How does an antibody grip a helical surface where greasy side chains lie next to charged ones? Nonpolar patches favor close packing, while charged groups give up their water at a cost unless they find a polar partner. The site in question belongs to a bacterial GNAT family acetyltransferase, and the binder is an antibody Fv. All structures and binding outcomes here are computed, and none has been tested in the laboratory.

Target sequence: MESIHIPTLLFWENGNSWYGSLGRMRFFARPEQSEDPEGRQLAVQVWRGPLAMEHSQILASAAFPVTEEGLVRAAAWLEEQAAGMED

Starting heavy and light chains: VH: EVQLQESGPGLAKPSQTLSLTCSVTGSSITSDYWNWIRKFPGNKLEYMGYIDSEGRTYYNPSLKSQISITRDTSKNHYYLQLNSVTTEDTATYYCARLTIKTPDELVWGTGTTVTVSS VL: DIVLTQSPASLPVSLGQRATISCRASKSLAILDSSLLHWYQQKPGQPPKPLIYLASKLASGVPARFSGSGSGTDFTLNIHPVEEEDAATYYCQHDRGRDKTFGGGTKLEIK

Computed backbone of the complex, before any changes:
Amino acid sequence: MESIHIPTLLFWENGNSWYGSLGRMRFFARPEQSEDPEGRQLAVQVWRGPLAMEHSQILASAAFPVTEEGLVRAAAWLEEQAAGMED
Amino acid sequence: EVQLQESGPGLAKPSQTLSLTCSVTGSSITSDYWNWIRKFPGNKLEYMGYIDSEGRTYYNPSLKSQISITRDTSKNHYYLQLNSVTTEDTATYYCARLTIKTPDELVWGTGTTVTVSS
Amino acid sequence: DIVLTQSPASLPVSLGQRATISCRASKSLAILDSSLLHWYQQKPGQPPKPLIYLASKLASGVPARFSGSGSGTDFTLNIHPVEEEDAATYYCQHDRGRDKTFGGGTKLEIK
Repeated sequence: MESIHIPTLLFWENGNSWYGSLGRMRFFARPEQSEDPEGRQLAVQVWRGPLAMEHSQILASAAFPVTEEGLVRAAAWLEEQAAGMED
Repeated sequence: EVQLQESGPGLAKPSQTLSLTCSVTGSSITSDYWNWIRKFPGNKLEYMGYIDSEGRTYYNPSLKSQISITRDTSKNHYYLQLNSVTTEDTATYYCARLTIKTPDELVWGTGTTVTVSS
Repeated sequence: DIVLTQSPASLPVSLGQRATISCRASKSLAILDSSLLHWYQQKPGQPPKPLIYLASKLASGVPARFSGSGSGTDFTLNIHPVEEEDAATYYCQHDRGRDKTFGGGTKLEIK
């Protein structure tokens, strides 16, 4: 099982967005401004490759706090999504 | 406050289909992951599978030919069906919300015991 | 699939002493700078209760005498000092990928 790679906390705190992949899974992540009492959220959307996001159906979405723990949760969620796409 | 409660027959005969219900209050089952776990006599725990927020399922490979997990979003219930049970399926069955995404929101039901005997 | 091997299966310990429970994974549970390994306590007649998540983080309401350590494949749950109420079965569990496998359990007994 390959491990997911995502940028470190500082990258997201600076407001950057990022496209990534694992196996057949593709994802787009960006920090969003939110009224959520937990503060800033990292919004993540996934689809099955190989096409670009704009030509694909979004299969799942989730949000995670922009914190060290939130990034671990996002990474774990993305690996789970990728595993489901290899079925 | 999220609460989960299992219900089922208590007793089943070999070769029957076991059907269990998990009633969820305090959260919509269209968010997060909803799981089934069982504990055998002798205290071994076995993860059985889940149904996710989109209604997609995952099943433990050892159970794949027997298990079905479904839901009724209007009742906020999800279900376990286990086909062709044997005495080895005697266990306490739990429903649970088990996700790394919300570790402080992990919630288990109280469990329901099912005995499979002739 | 990833196999979790707990040891010991039975652990008698005196009040006030340290209990040490091991969990070993057949494949790495590492993710970023953390590990997808969790610990549960189950007392008779009750559902499992979360103790430790992500190898070392205390779940809400868990006393500080519980601690978790380790990374990758080798993990430890420590209880110090052991109290009467700690008599229970302890399970490690991983959720790397979609599978959420449990270890075989460790029954802690107060002697």

Numbering runs sequentially along each chain, rather than by an antibody scheme. At the start, light CDR-L1 covers the nonpolar target residues I6, L71, V72, A75 and A76. Light CDR-L3 forms salt bridges with target E79, E80 and D87, and the heavy chain makes hydrogen bonds to target R73, E80 and Q81. Each candidate is built on, and compared with, the best design so far.

With light L32A+S34G+L36H, the modelled interface deteriorates sharply. These CDR-L1 residues originally cover the nonpolar patch, with light L32 reaching target I6, L71, V72 and A75. The candidate cannot be placed reliably, perhaps because smaller or more polar side chains leave that patch poorly covered.

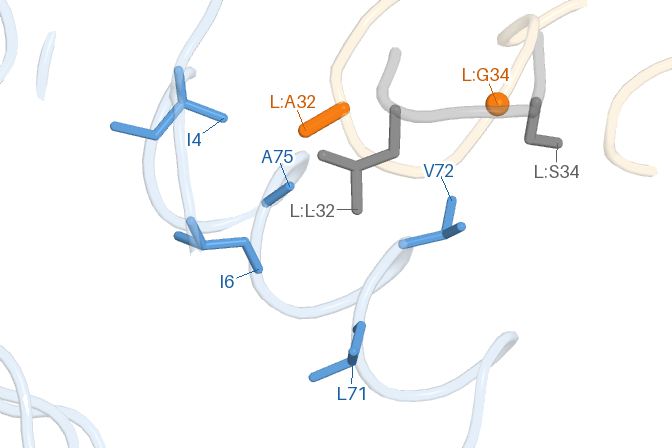
Light L32A and S34G, overlaid on the earlier pose near target I6, L71, V72 and A75, with old side chains gray, new ones orange and target residues blue. The close-ups each come from a single predicted structure, whose polar contacts are dashed; only those that persist from model to model count as bonds in the text.

Heavy Y33E+R56L with light I31V gives much lower predicted affinity. Light V31 still meets target A75 and A76 and adds V72, but the binder moves and both heavy positions lose their hydrogen bonds to target Q81. A glutamate replacing the ring beside target E80 may also be repelled.

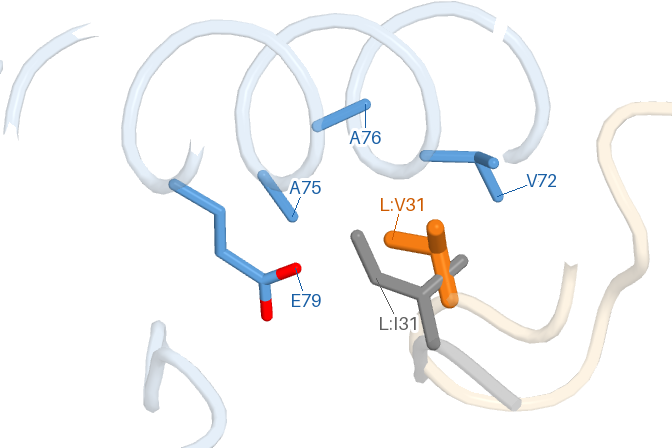
Light I31V with target V72, A75, A76 and E79.

Heavy Y33F with light L32I+Y53I leaves predicted affinity about the same. Heavy F33 lies against target E80 and Q81 without the tyrosine's hydrogen bond, and light I32 keeps the leucine's contacts except target L71. Light I53 leaves target E69 and only grazes R73. The binder settles differently, losing hydrogen bonds from heavy Y50 and R56 while gaining other contacts. Preserving aromatic and aliphatic character may be what makes this tolerable.

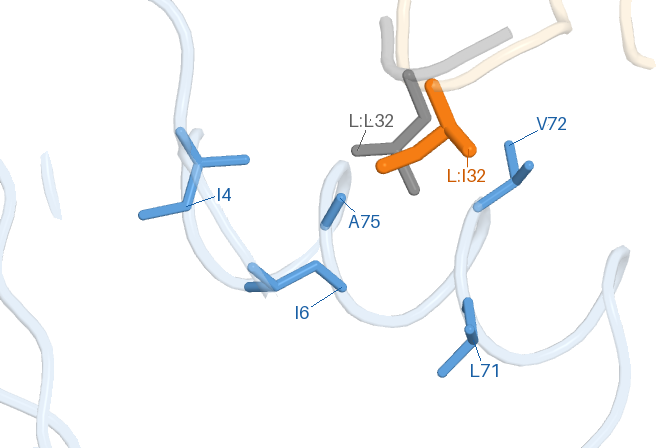
Light L32I with target I6, L71, V72 and A75.

Heavy K101M makes no appreciable difference to the modelled interface. In CDR-H3, a backbone hydrogen bond to target R73 gives way to methionine packing against V72 and R73, so the lysine's charge seems dispensable. The starting design remains the best so far.

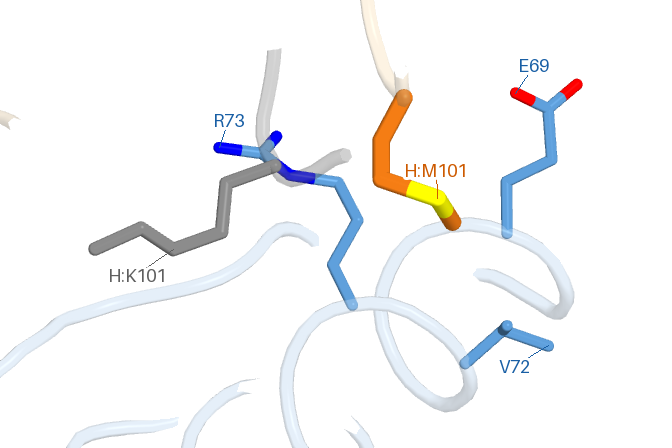
Heavy K101M near target E69, V72 and R73, with the old binder overlaid on the new pose.

The candidate with heavy I100W and light S34F+R98H is far less likely to bind, by the model. The new aromatic rings do find partners, heavy W100 at target R73 and light F34 at E68 and V72. However, light H98 retains only target E80, giving up the arginine's contact with A83 and G84 and its salt bridge to D87. Added bulk apparently does not make up for such losses.

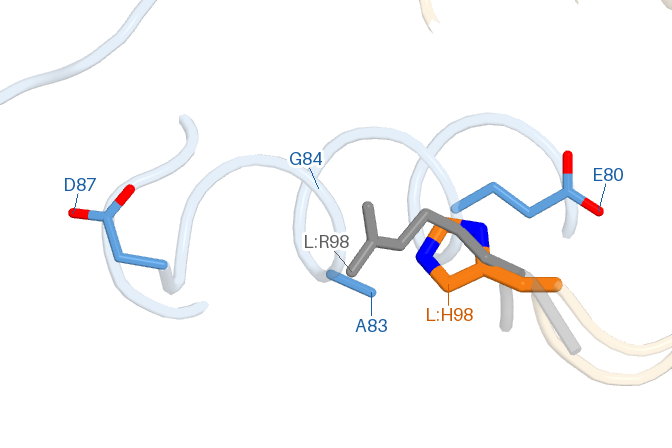
Light R98H with target E80, A83, G84 and D87.

Heavy R56F alone lowers predicted affinity greatly. The CDR-H2 arginine donates a hydrogen bond to target Q81, which phenylalanine cannot do, and no dependable pose emerges. That bond was lost harmlessly in an earlier candidate, so the rigid ring or the missing charge may matter too.

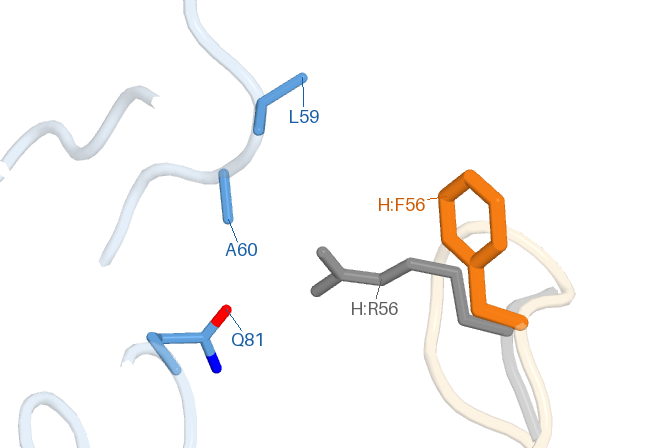
Heavy R56F, overlaid on the earlier pose near target L59, A60 and Q81.

For heavy Y33D+K101T with light R96Y, the modelled interface deteriorates severely. The binding arrangement becomes uncertain, so the new contacts are unknown. Chemically, the candidate puts an acid where a ring met target E80 and removes the arginine paired with target E79, both plausible liabilities on an acidic helix.

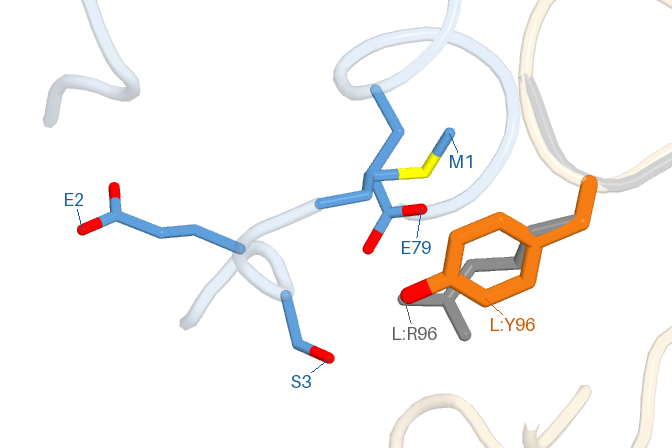
Light R96Y, overlaid on the earlier pose near target M1, S3 and E79.

Predicted affinity falls steeply with heavy Y50W and light Y53W+L54P. The original residues supply a hydrogen bond to target E80 and packing against E69 and V72, respectively. Larger rings and a backbone-constraining proline could each disturb the fit, but without a trustworthy pose the cause stays open.

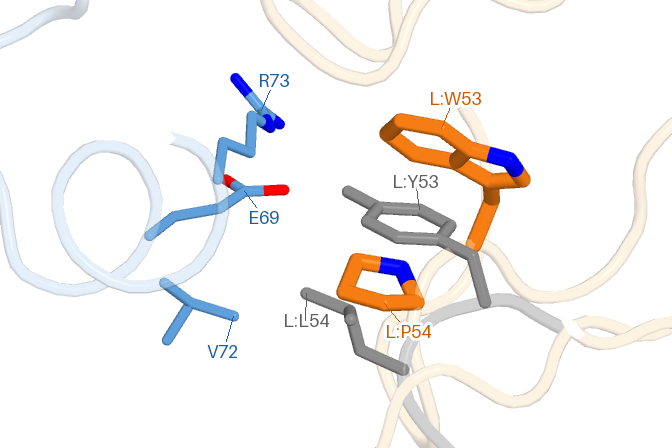
Light L54P and Y53W near target E69, V72 and R73.

Heavy Y33D+K101S with light G97S is less likely to bind, by the model. Heavy S101 touches target P65 and hydrogen bonds to R73, while light S97 only brushes E80. Heavy D33 loses the tyrosine's hold on target E80 and Q81, and as the binder repositions, heavy Y50 and R56 lose their hydrogen bonds there too. An acid again seems a poor substitute for the ring.

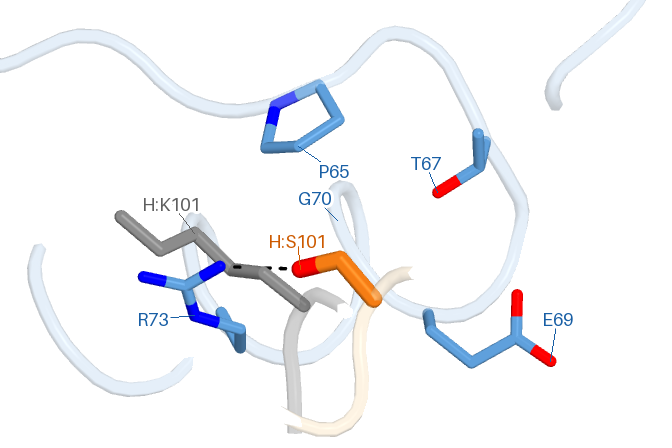
Heavy K101S near target P65, E69 and R73, with the old binder overlaid on the new pose.

Heavy R56N+K101S with light R96Y also lowers predicted affinity. Heavy N56 no longer reaches target Q81, and heavy S101 scarcely meets R73. Light Y96 hydrogen bonds to target E79, but the arginine's salt bridge and its contacts with target M1 and S3 are gone. A neutral donor may replace only part of what arginine does here.

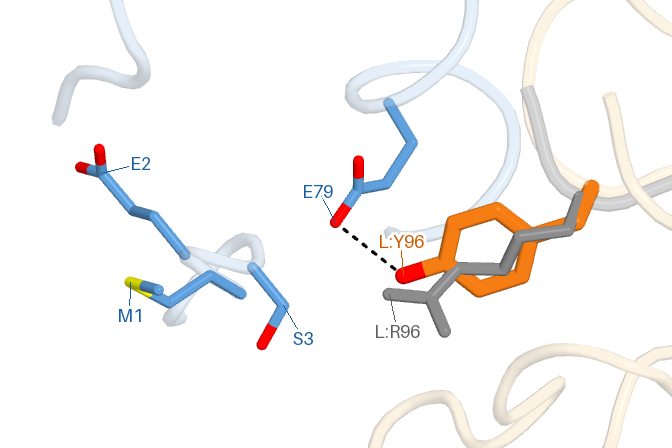
Light R96Y with target M1, S3 and E79.

With light L36W+Y53K+R96Y, the model rates binding far less likely and finds no convincing placement. Tryptophan may crowd the spot where leucine meets target A76, and the salt bridge to target E79 is again forfeited. Any attraction between light K53 and target E69 is evidently insufficient.

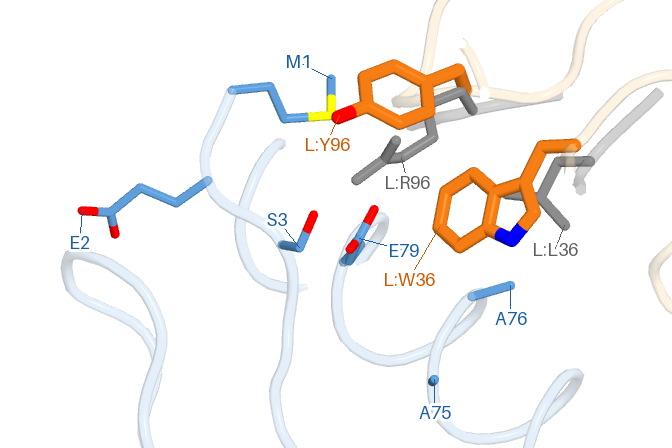
Light L36W and R96Y, overlaid on the earlier pose near target S3, A76 and E79.

Light A59E raises predicted affinity. Neither alanine nor glutamate at this CDR-L2 position makes lasting contact with the target, although heavy I100 gains a backbone hydrogen bond to target R73. The effect may be indirect, and the contacts do not reveal how it arises. The mutation is carried forward in the new best design so far.

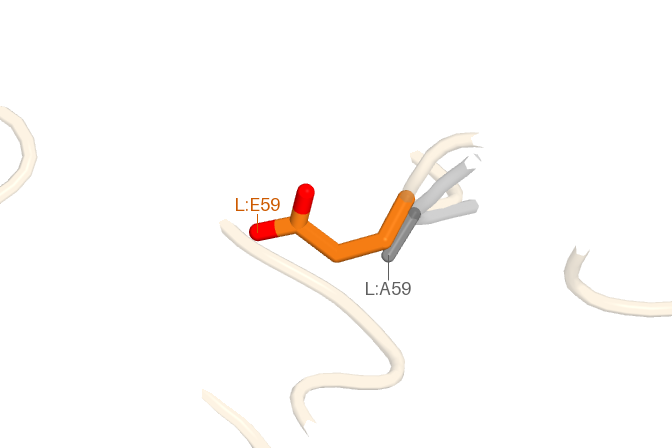
Light A59E, with no target residue close enough to draw.

The modelled interface deteriorates with heavy Y50M+P103R and light G97A. Methionine lacks the hydroxyl that bonds heavy Y50 to target E80, and none of the new side chains engages the target consistently. The binder also moves, breaking the salt bridge from light K100 to target E80. Leaving that carboxylate short of partners is a plausible cost.

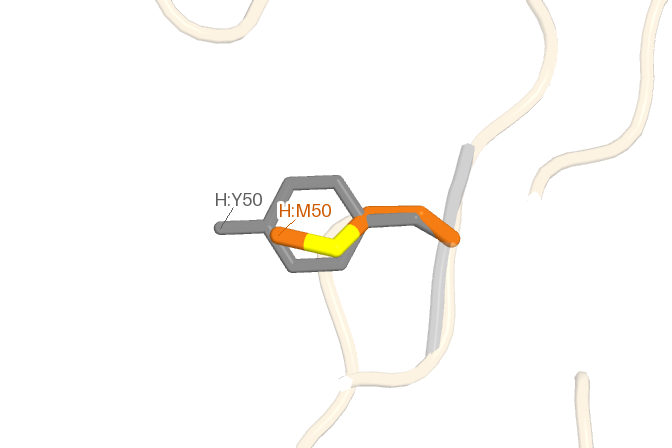
Heavy Y50M, with the old binder overlaid on the new pose and no target residue close enough to draw.

Light L32P by itself makes binding much less likely in the model. The leucine spans target I6, L71, V72 and A75, whereas the proline candidate has no reliable pose. Since isoleucine was tolerated, this position probably needs a sizeable aliphatic side chain, a backbone free of proline's constraint, or both.

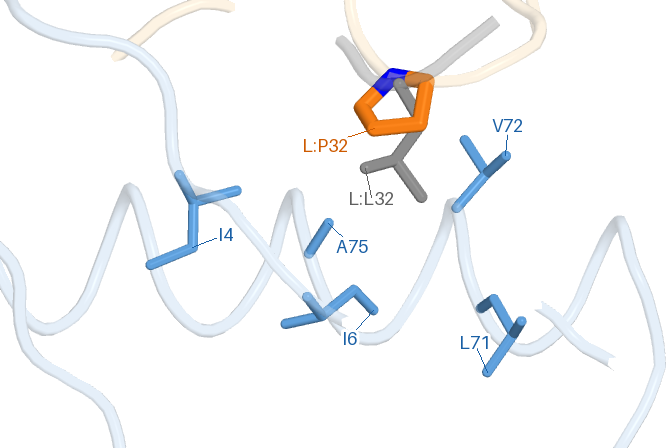
Light L32P, overlaid on the earlier pose near target I6, L71, V72 and A75.

Predicted affinity is essentially unchanged by heavy Y33W, which is not kept. Tryptophan preserves the packing against target W77 and E80 while dropping the hydrogen bond to Q81, suggesting that the ring matters more than the hydroxyl. In this candidate, light D95 also comes close to the like charge of target E80.

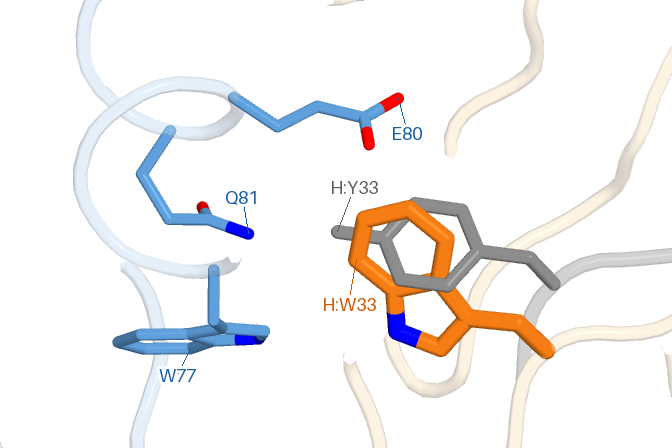
Heavy Y33W with target W77, E80 and Q81.

Heavy R56L with light I31D+G97Y brings a large drop in predicted affinity, and the pose is unresolved. Heavy R56 and light G97 touch the target only lightly beforehand, but light I31 rests on target A75 and A76. Those methyl groups offer an aspartate no polar partner, and nearby target E79 could repel it.

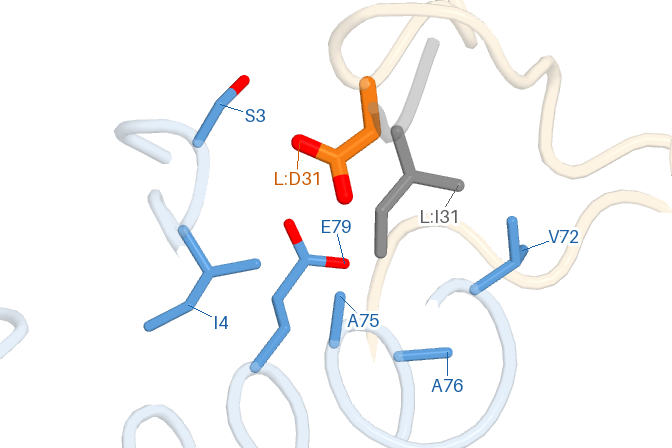
Light I31D, overlaid on the earlier pose near target A75, A76 and E79.

Given heavy Y33N and light I31Y+R96T, the modelled interface deteriorates badly. Together they remove the ring at target W77 and E80, enlarge the residue over A75 and A76, and eliminate the salt bridge to E79. No clear pose remains to show which matters most.

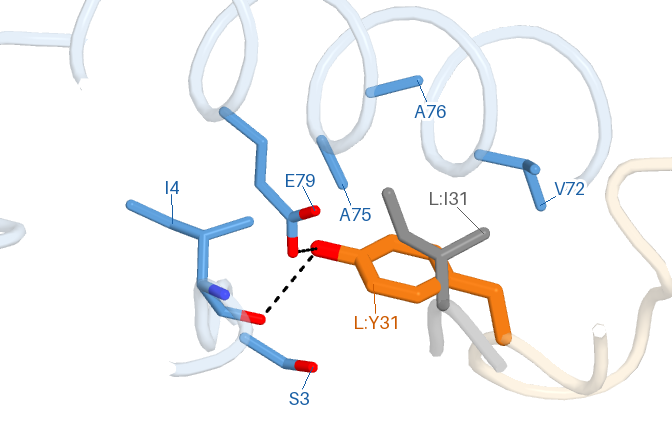
Light I31Y near target V72, A75, A76 and E79.

Heavy T99S with light D33G+D95R improves the modelled interface and becomes the best design so far. None of the replaced residues holds the target, and of the new ones only light R95 brushes it, at E80. In CDR-H3, heavy I100 gains packing against target F64 and W77, and heavy K101 against A63, while heavy Y33 stops packing against target E80 and light L54 leaves V72. Removing acids from a binder facing an acidic helix may help, as may loop adjustment, but no mutation can be credited individually.

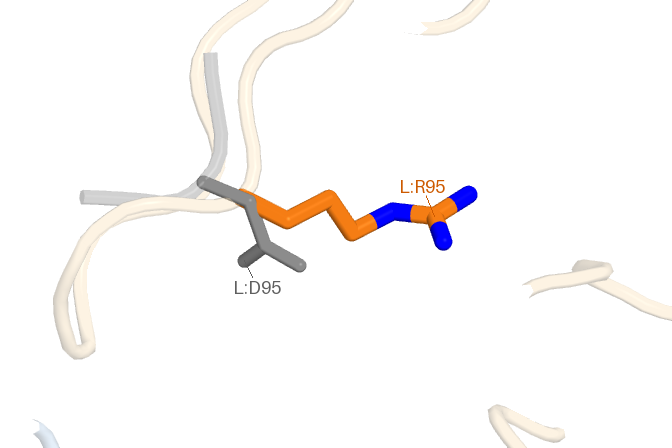
Light D95R, with no target residue close enough to draw.

The overall best design thus carries heavy T99S and light D33G+A59E+D95R. Its predicted affinity is higher than the start's, and its interface is modelled with moderate confidence.

Final heavy and light chains: VH: EVQLQESGPGLAKPSQTLSLTCSVTGSSITSDYWNWIRKFPGNKLEYMGYIDSEGRTYYNPSLKSQISITRDTSKNHYYLQLNSVTTEDTATYYCARLSIKTPDELVWGTGTTVTVSS VL: DIVLTQSPASLPVSLGQRATISCRASKSLAILGSSLLHWYQQKPGQPPKPLIYLASKLESGVPARFSGSGSGTDFTLNIHPVEEEDAATYYCQHRRGRDKTFGGGTKLEIK

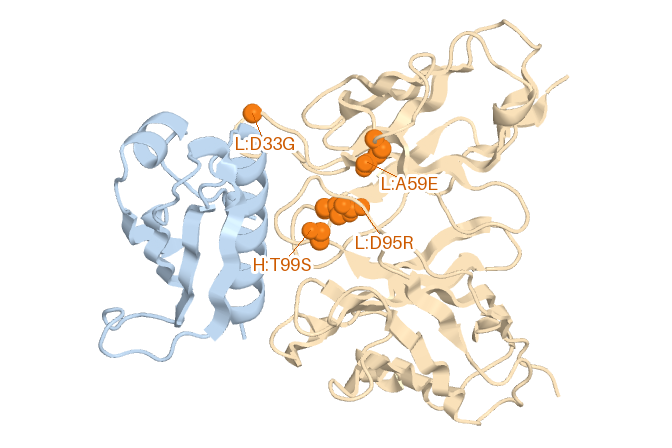
The whole final complex, with the target pale blue, the binder pale orange and side chains that differ from the start as orange spheres.

For this target, the predictions favor aliphatic side chains at light 31 and 32 over the patch around target V72 and A75, and an aromatic ring at heavy 33 beside target W77 and E80. They favor keeping light R96, R98 and K100 along the acidic stretch at target E79 and E80, with heavy R56 near target Q81. Heavy 101 accepts methionine as well as lysine, and in the best design the neighboring heavy I100 packs against target F64 and W77 while heavy D104 pairs with target R73.

The clearest things to avoid are proline at light 32 and phenylalanine at heavy 56. Acids at heavy 33 or light 31, and loss of the CDR-L3 arginines, also look unfavorable, though they appear only in combinations. The predicted gains come from keeping the main contact residues and changing positions that make little or no contact themselves.